# Side-chain replacements in a minibinder for a LuxR family regulator

A protein surface that mixes greasy and charged side chains poses a double problem: a binder must cover the hydrocarbon while leaving polar groups with partners or access to water. The site considered here, on a LuxR family transcriptional regulator from Flavobacteriales, is such a surface. It combines a largely hydrophobic helix with nearby loops bearing histidine and lysine.

Target sequence: MENILDIVIIDDHNIIIEGLEMLLSFEKNVRILKTYNDAYDFLGDLRGQKLLPKILLMDLMMPTINGLDASKIIKKEFPEIRIIILSMNCEPKVIYELIEKIEVEGYLSKKISRTELYTALNEVNKGYVHLSEEAQQALNCFREKIISYPEIKLSCREKEIVDLMINGFSNREISAKLFISESTVETHRKNIYRKTEAHSIPKLIQIVNDLNLLQTI

Starting minibinder (66 residues): MSEEERKFKLFLYYKFSQVDDPEEFLEYLEFYKNLMPEDKKYYEELKEISKKENYKEILKEEIDKI

The two are predicted to dock like this:
């Protein structure tokens, strides 16, 4: 008996799913258990114990719940499932979050070859992490960028104030919105500048974006 | 042409005949470019067809020939 690799595909574009189904139909040791247009339906079937794939091929950019947020949920609730992200884009910050923090097992550019798709499935099935060349280059570039920054840890209140600062609110406006004194706002701003080593709002914006300090996708 | 290649060509031409938005057509074509057989002949053929306002009719005619 051959070892059959059970997979699931999630992509909100049927033409992509159908293309992957056609190409994988030539590989007799891969079985597609089910395909989905969104992660909520997949999570429902997992929680209902209707299926359990070994590998999930999942699109990153989906309108209701994206692949990054879905990956967090799946890794928390079903850690046995290995996740390969497929994306047209290789955004360095997103790849870093997926690989280094969420610890998905693969990231592939949708520009990859048929051979690389099969290689990625085989490597991830064996327990390796697989990144397409473009994804690996983006990850390496981001790692080099973040090395140049100090270790920055902002408190919850400091994050609220940074968000208001970069959106152009004055000390008076921040004071009013957060119900704290202007002198308390100025103390927090001083601490933020000290922790980030920023000397201006434009520099603070750059650091926030480069390090994803407010944790938006 | 092999049976597998014929099935793939039928699939491609049928699916692309259903795409109403030319911009989506080109996006999907870029995805399929690297999943196609080595010579990329279907990529170039579909790309040229996509430039024509009647590409859906052209593709349906090509399907009938397969």
């Amino acid at each position: 008996m051959e070892n059959i690799l059970d997979i699931v595909i999630i992509d909100d574009h049927n033409i992509i799913i159908e293309g992957l189904e056609m190409l994988l139909s030539f590989e007799k040791n891969v079985r597609i258990l089910k395909t989905y247009n969104d992660a909520y339906d997949f999570l429902g079937d997992l929680r209902g114990q209707k299926l359990l794939p070994k590998i999930l091929l999942m699109d990153l950019m989906m309108p209701t719940i994206n692949g990054l947020d879905a990956s967090k949920i799946i890794k928390k609730e079903f850690p046995e499932i290995r996740i390969i992200i497929l994306s047209m884009n290789c955004e360095p910050k997103v790849i870093y979050e997926l690989i280094e923090k969420i610890e998905v097992e693969g990231y592939l550019s949708k520009k990859i070859s048929r051979t690389e798709l099969y290689t990625a499935l085989n490597e991830v099935n064996k327990g390796y992490v697989h990144l397409s060349e473009e994804a690996q280059q983006a990850l390496n570039c981001f790692r080099e960028k973040i090395i140049s920054y100090p270790e920055i840890k902002l408190s919850c209140r400091e994050k609220e104030i940074v968000d208001l600062m970069i959106n152009g609110f004055s000390n008076r406006e921040i004071s009013a919105k957060l119900f704290i004194s202007e002198s308390t706002v100025e103390t927090h701003r001083k601490n933020i500048y000290r922790k980030t080593e920023a000397h201006s709002i434009p520099k603070l914006i750059q650091i926030v974006n480069d390090l994803n300090l407010l944790q938006t996708i | 042409m092999s049976e597998e290649e014929r099935k793939f060509k039928l699939f491609l031409y049928y699916k692309f005949s259903q795409v109403d938005d030319p911009e989506e057509f080109l996006e999907y074509l870029e995805f399929y470019k690297n999943l196609m057989p080595e010579d990329k002949k279907y990529y170039e053929e579909l790309k040229e067809i996509s430039k024509k306002e009647n590409y859906k009719e052209i593709l349906k005619e090509e399907i009938d020939k397969i």

All structures and binding effects below are computed estimates, which only experiments could confirm. Each candidate carries one replacement in the binder and is compared with the baseline, the best design up to that point.

## 1. M36F

With M36F, in a binder loop, predicted affinity increases greatly. Met36 has no persistent contact with the target, whereas Phe36 rests against the target's Met22 and Leu23. The rigid ring probably covers this hydrophobic patch better than a flexible chain does.

Elsewhere, binder Tyr28 gains a hydrogen bond to target His13 and packing against Ile16, and binder Leu35 reaches target Arg114. Binder Glu4 loses contact with target Phe26, as does binder Phe11 with target Gly19. This candidate becomes the baseline.

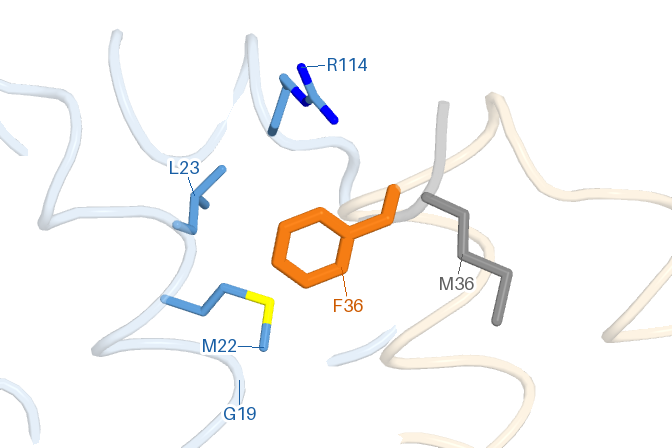
M36F, with the old side chain in gray, the new one in orange and target residues Gly19, Met22, Leu23 and Arg114 in blue. Dashes in these pictures mark polar contacts in a single prediction; the text goes by what most predictions agree on, which may be fewer bonds.

## 2. K15V

K15V, in the binder's first helix, is superior by the score. Lys15 packs against target Ile15 and Glu18 and forms a salt bridge with the latter. Val15 keeps the packing without the bridge, while binder Phe8 loses contact with target Met22. A compact nonpolar group beside the target's isoleucine may be worth more than the ion pair. The baseline now carries M36F and K15V.

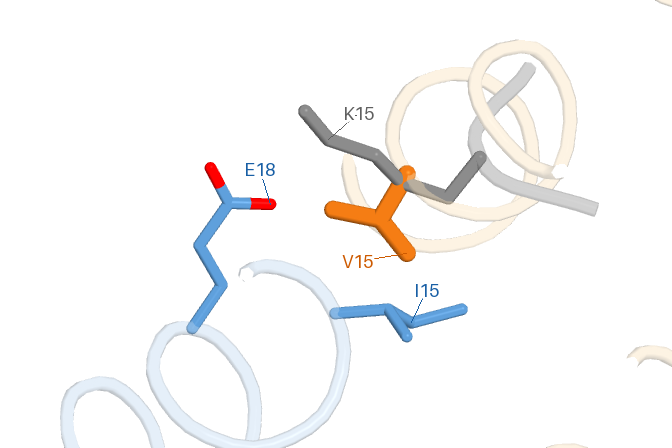
K15V beside target Ile15 and Glu18.

## 3. F36I

Predicted affinity is much lower with F36I. Phe36 covers target Met22 and Leu23, but the isoleucine candidate cannot be placed reliably on the target. Hydrophobicity alone appears insufficient, perhaps because a shorter, branched side chain lacks the ring's reach and flat face. Phe36 stays.

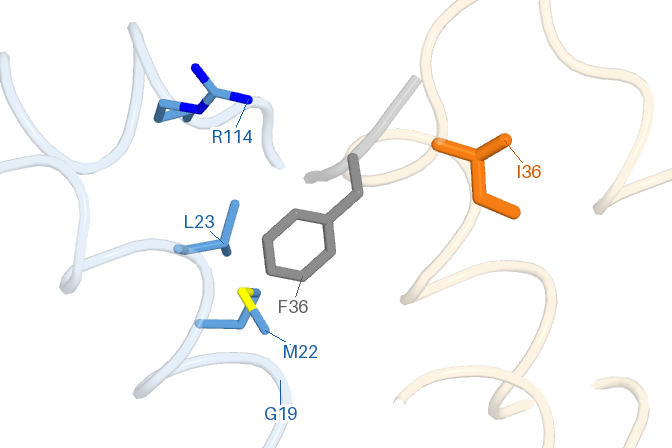
F36I with target Gly19, Met22, Leu23 and Arg114.

## 4. F11V

F11V, in the first helix, is far inferior by the score. The binder's Phe11 lies against target Glu18 and Met22, whereas Val11 only grazes Met22. Valine is probably too short to span the gap to the target helix, and the baseline keeps its phenylalanine.

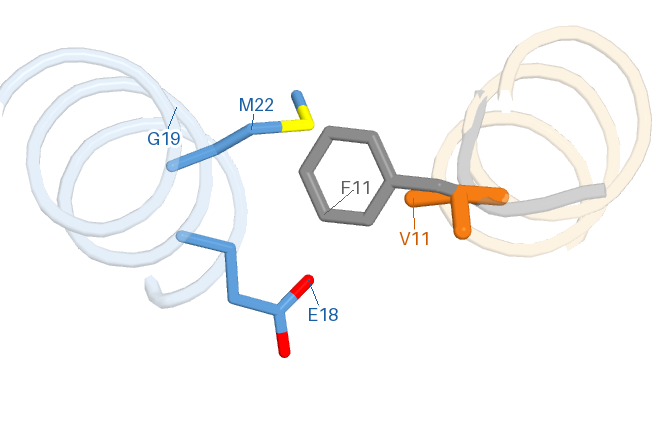
F11V near target Glu18, Gly19 and Met22.

## 5. F31Q

On making F31Q in the binder's second helix, predicted affinity decreases sharply. Phe31 sits against target Ile16, Leu20 and Lys110, and with glutamine the modelled binding arrangement becomes uncertain. A polar amide is plausibly a poor match for these mostly hydrocarbon surroundings. The replacement is dropped.

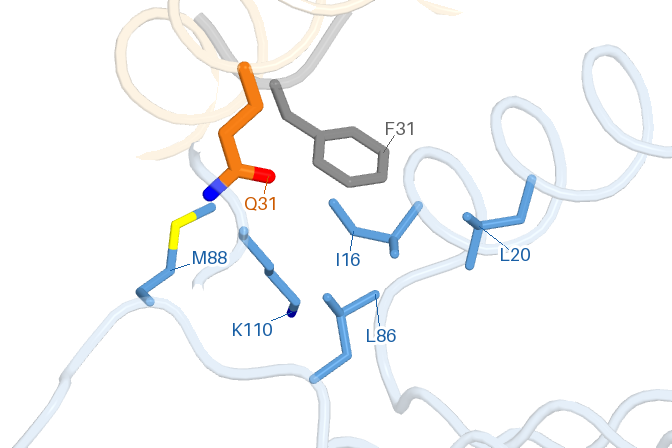
F31Q laid onto the baseline pose, with target Ile16, Leu20, Leu86, Met88 and Lys110.

## 6. F36K

The F36K candidate has much lower predicted affinity. The ring's packing on target Met22 and Leu23 gives way to a complex with no dependable geometry. Lysine offers no aromatic face and brings a charge to a nonpolar patch, either of which could contribute. The baseline is unchanged.

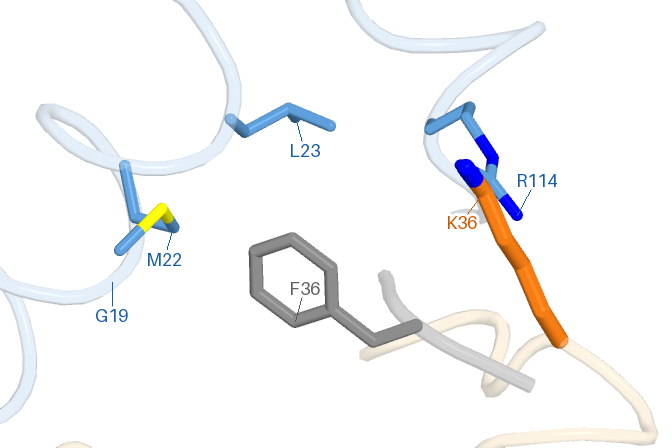
F36K superimposed on the baseline pose, with target Gly19, Met22, Leu23 and Arg114.

## 7. V19A

For V19A, in a binder loop, predicted affinity decreases. Both valine and alanine make only glancing contact with target Ile15, so the contacts do not explain the difference. Val19 is retained.

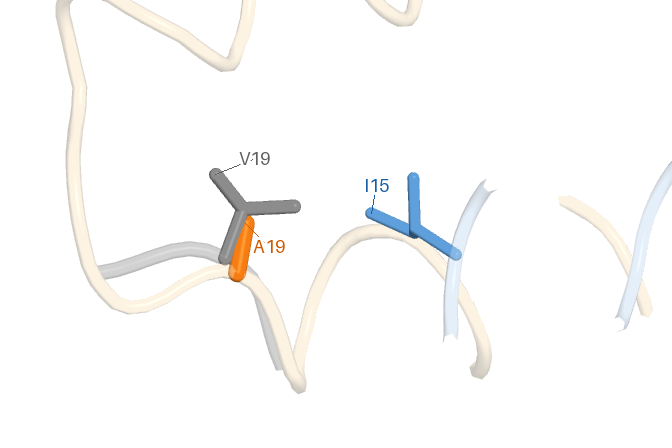
V19A next to target Ile15.

## 8. N34A

N34A, in the second helix, is inferior by the score. Binder Asn34 packs against target Lys111 and hydrogen-bonds to its backbone. Ala34 merely brushes the target from Lys111 through Arg114. A methyl group cannot replace the amide's hydrogen bond, which likely helps secure this loop, so Asn34 remains.

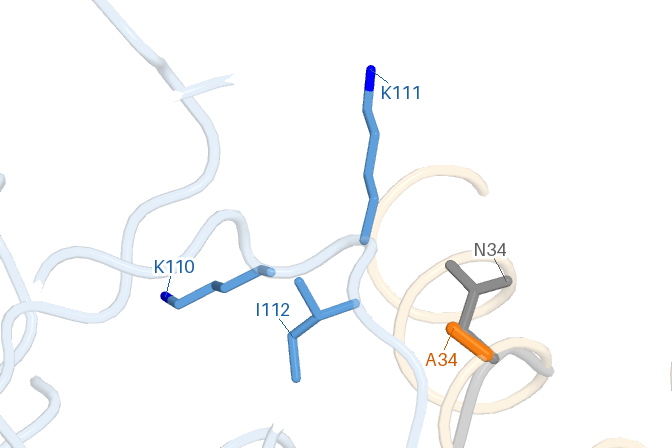
N34A alongside target Lys110, Lys111 and Ile112.

## 9. V15Y

Predicted affinity is lower with V15Y. Like Val15, binder Tyr15 packs against target Ile15 and Glu18, and it adds a hydrogen bond to Glu18. Binder Phe8 also regains target Met22, and binder Glu27 packs against target Met88.

These added contacts do not account for the decline. As with lysine, a longer side chain bonded to Glu18 does less well than valine, possibly because the position favors compactness. Val15 is kept.

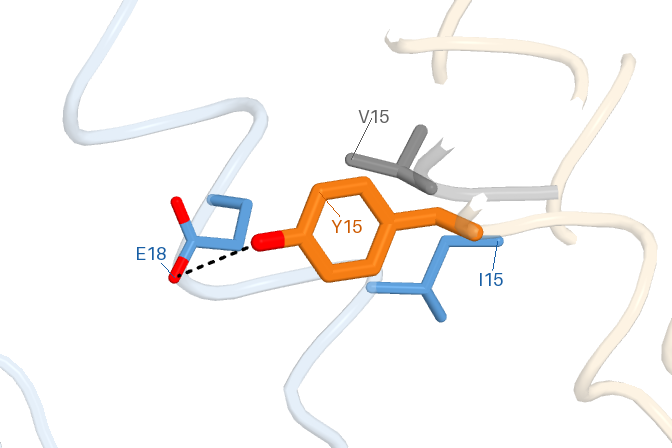
V15Y beside target Ile15 and Glu18.

## 10. E27L

E27L, in the second helix, leaves predicted affinity essentially unchanged. Glutamate and leucine each make only marginal contact with target Met88, suggesting that the position is too peripheral for added hydrophobicity to help. The baseline keeps Glu27.

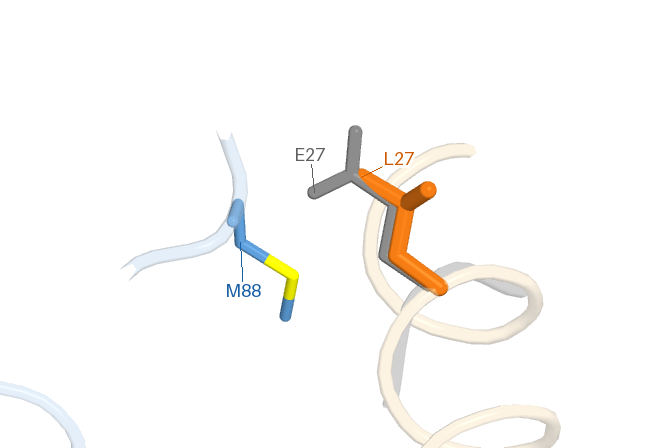
E27L near target Met88.

## 11. F36N

By the score, F36N is far inferior. No trustworthy pose emerges for asparagine, which is small and polar and seems ill suited to covering target Met22 and Leu23. Phe36 stays, having outperformed both nonpolar and polar alternatives.

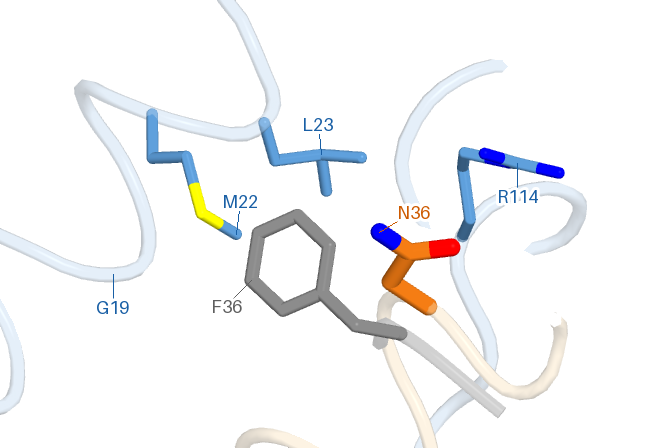
F36N with target Gly19, Met22, Leu23 and Arg114.

## 12. F31Y

With F31Y, predicted affinity decreases greatly. Tyr31 preserves the packing against target Ile16 and Lys110 and gains a hydrogen bond to the Ile16 backbone. However, it loses Phe31's contact with target Leu20, and binder Leu35 parts from target Leu23. Accommodating the hydroxyl may shift the ring and cost more packing than the new bond repays. Phe31 is retained.

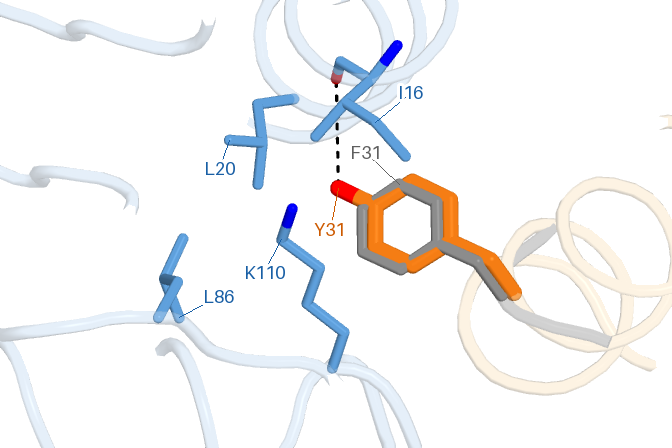
F31Y among target Ile16, Leu20, Leu86 and Lys110.

## 13. F16Y

F16Y, in the first helix, gives a much lower predicted affinity. Either ring packs against target Ile15, so the contacts leave the loss unexplained. One possibility is that the hydroxyl is shielded from water without finding a partner. The candidate is set aside.

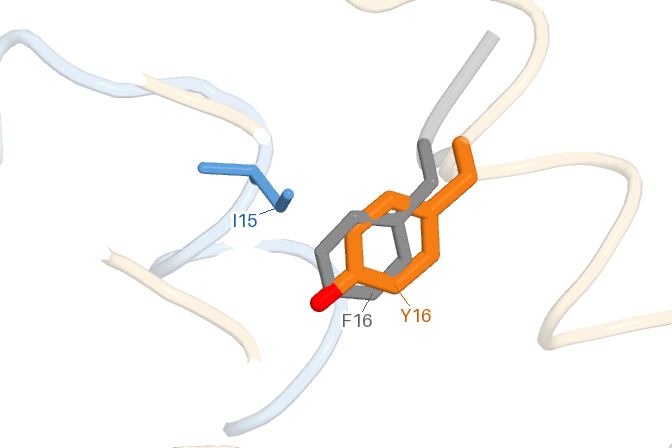
F16Y next to target Ile15.

## 14. E38F

The loop replacement E38F is far inferior by the score. Binder Glu38 forms a salt bridge with target Arg114, whereas Phe38 finds no lasting contact. Binder Phe36 gains packing against target Gly19, but this apparently cannot offset the lost charge pairing. Glu38 remains.

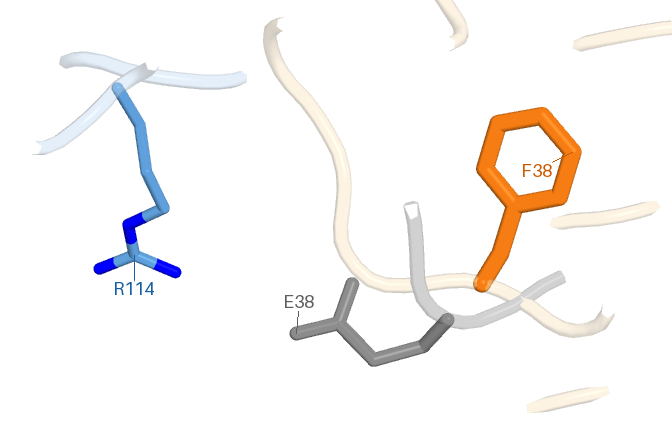
E38F near target Arg114.

## 15. V15F

Predicted affinity decreases with V15F. Binder Phe15 packs against target Ile15 and Glu18 as valine does, and binder Phe8 recovers its contact with target Met22. Because phenylalanine and tyrosine both fall short of valine, bulk is a likelier cause than the hydroxyl, although the contacts do not establish this. Val15 stays.

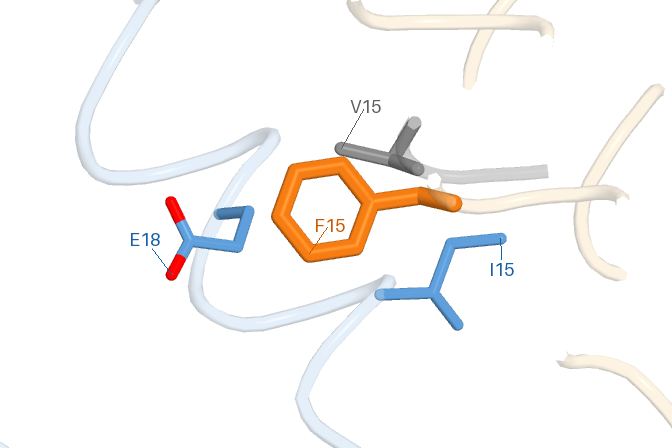
V15F beside target Ile15 and Glu18.

## 16. F31M

F31M yields a much lower predicted affinity. Methionine is nonpolar, yet the candidate has no well-defined pose to replace Phe31's fit against target Ile16, Leu20 and Lys110. Together with glutamine and tyrosine, this suggests a need for both the ring's shape and its lack of polar groups. The baseline stands.

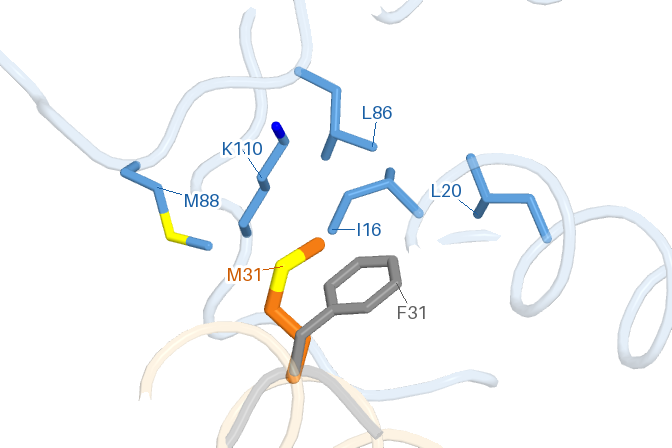
F31M laid onto the baseline pose, with target Ile16, Leu20, Leu86, Met88 and Lys110.

## The final design and what the target favors

The best design is candidate 2, carrying M36F and K15V. It is far superior to the start by the score, and its interface is predicted with confidence.

Final sequence: MSEEERKFKLFLYYVFSQVDDPEEFLEYLEFYKNLFPEDKKYYEELKEISKKENYKEILKEEIDKI

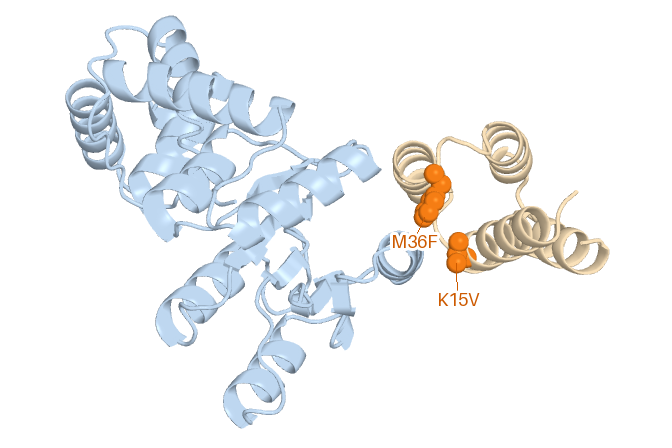
The final complex, with the target in pale blue, the binder in pale orange and the replaced side chains, Val15 and Phe36, as orange spheres.

The predictions favor phenylalanines along the target's hydrophobic helix: binder Phe36 on Met22 and Leu23, Phe31 on Ile16, Leu20 and nearby Lys110, Phe11 on Glu18 and Met22, and Phe16 on Ile15. Binder position 15 does best with compact valine. Binder Tyr28, Tyr32 and Leu35 also line the modelled interface, but no replacement tests them.

Two polar pairings appear worth preserving: binder Asn34 with the target's Lys111 backbone, and binder Glu38 with target Arg114. Valine is preferred to alanine at binder position 19, while glutamate and leucine serve about equally at 27.

The predictions argue against non-aromatic side chains at binder positions 11, 31 and 36, added hydroxyls at 16 and 31, and large rings at 15. On this surface, an extra hydrogen bond does not by itself imply higher predicted affinity.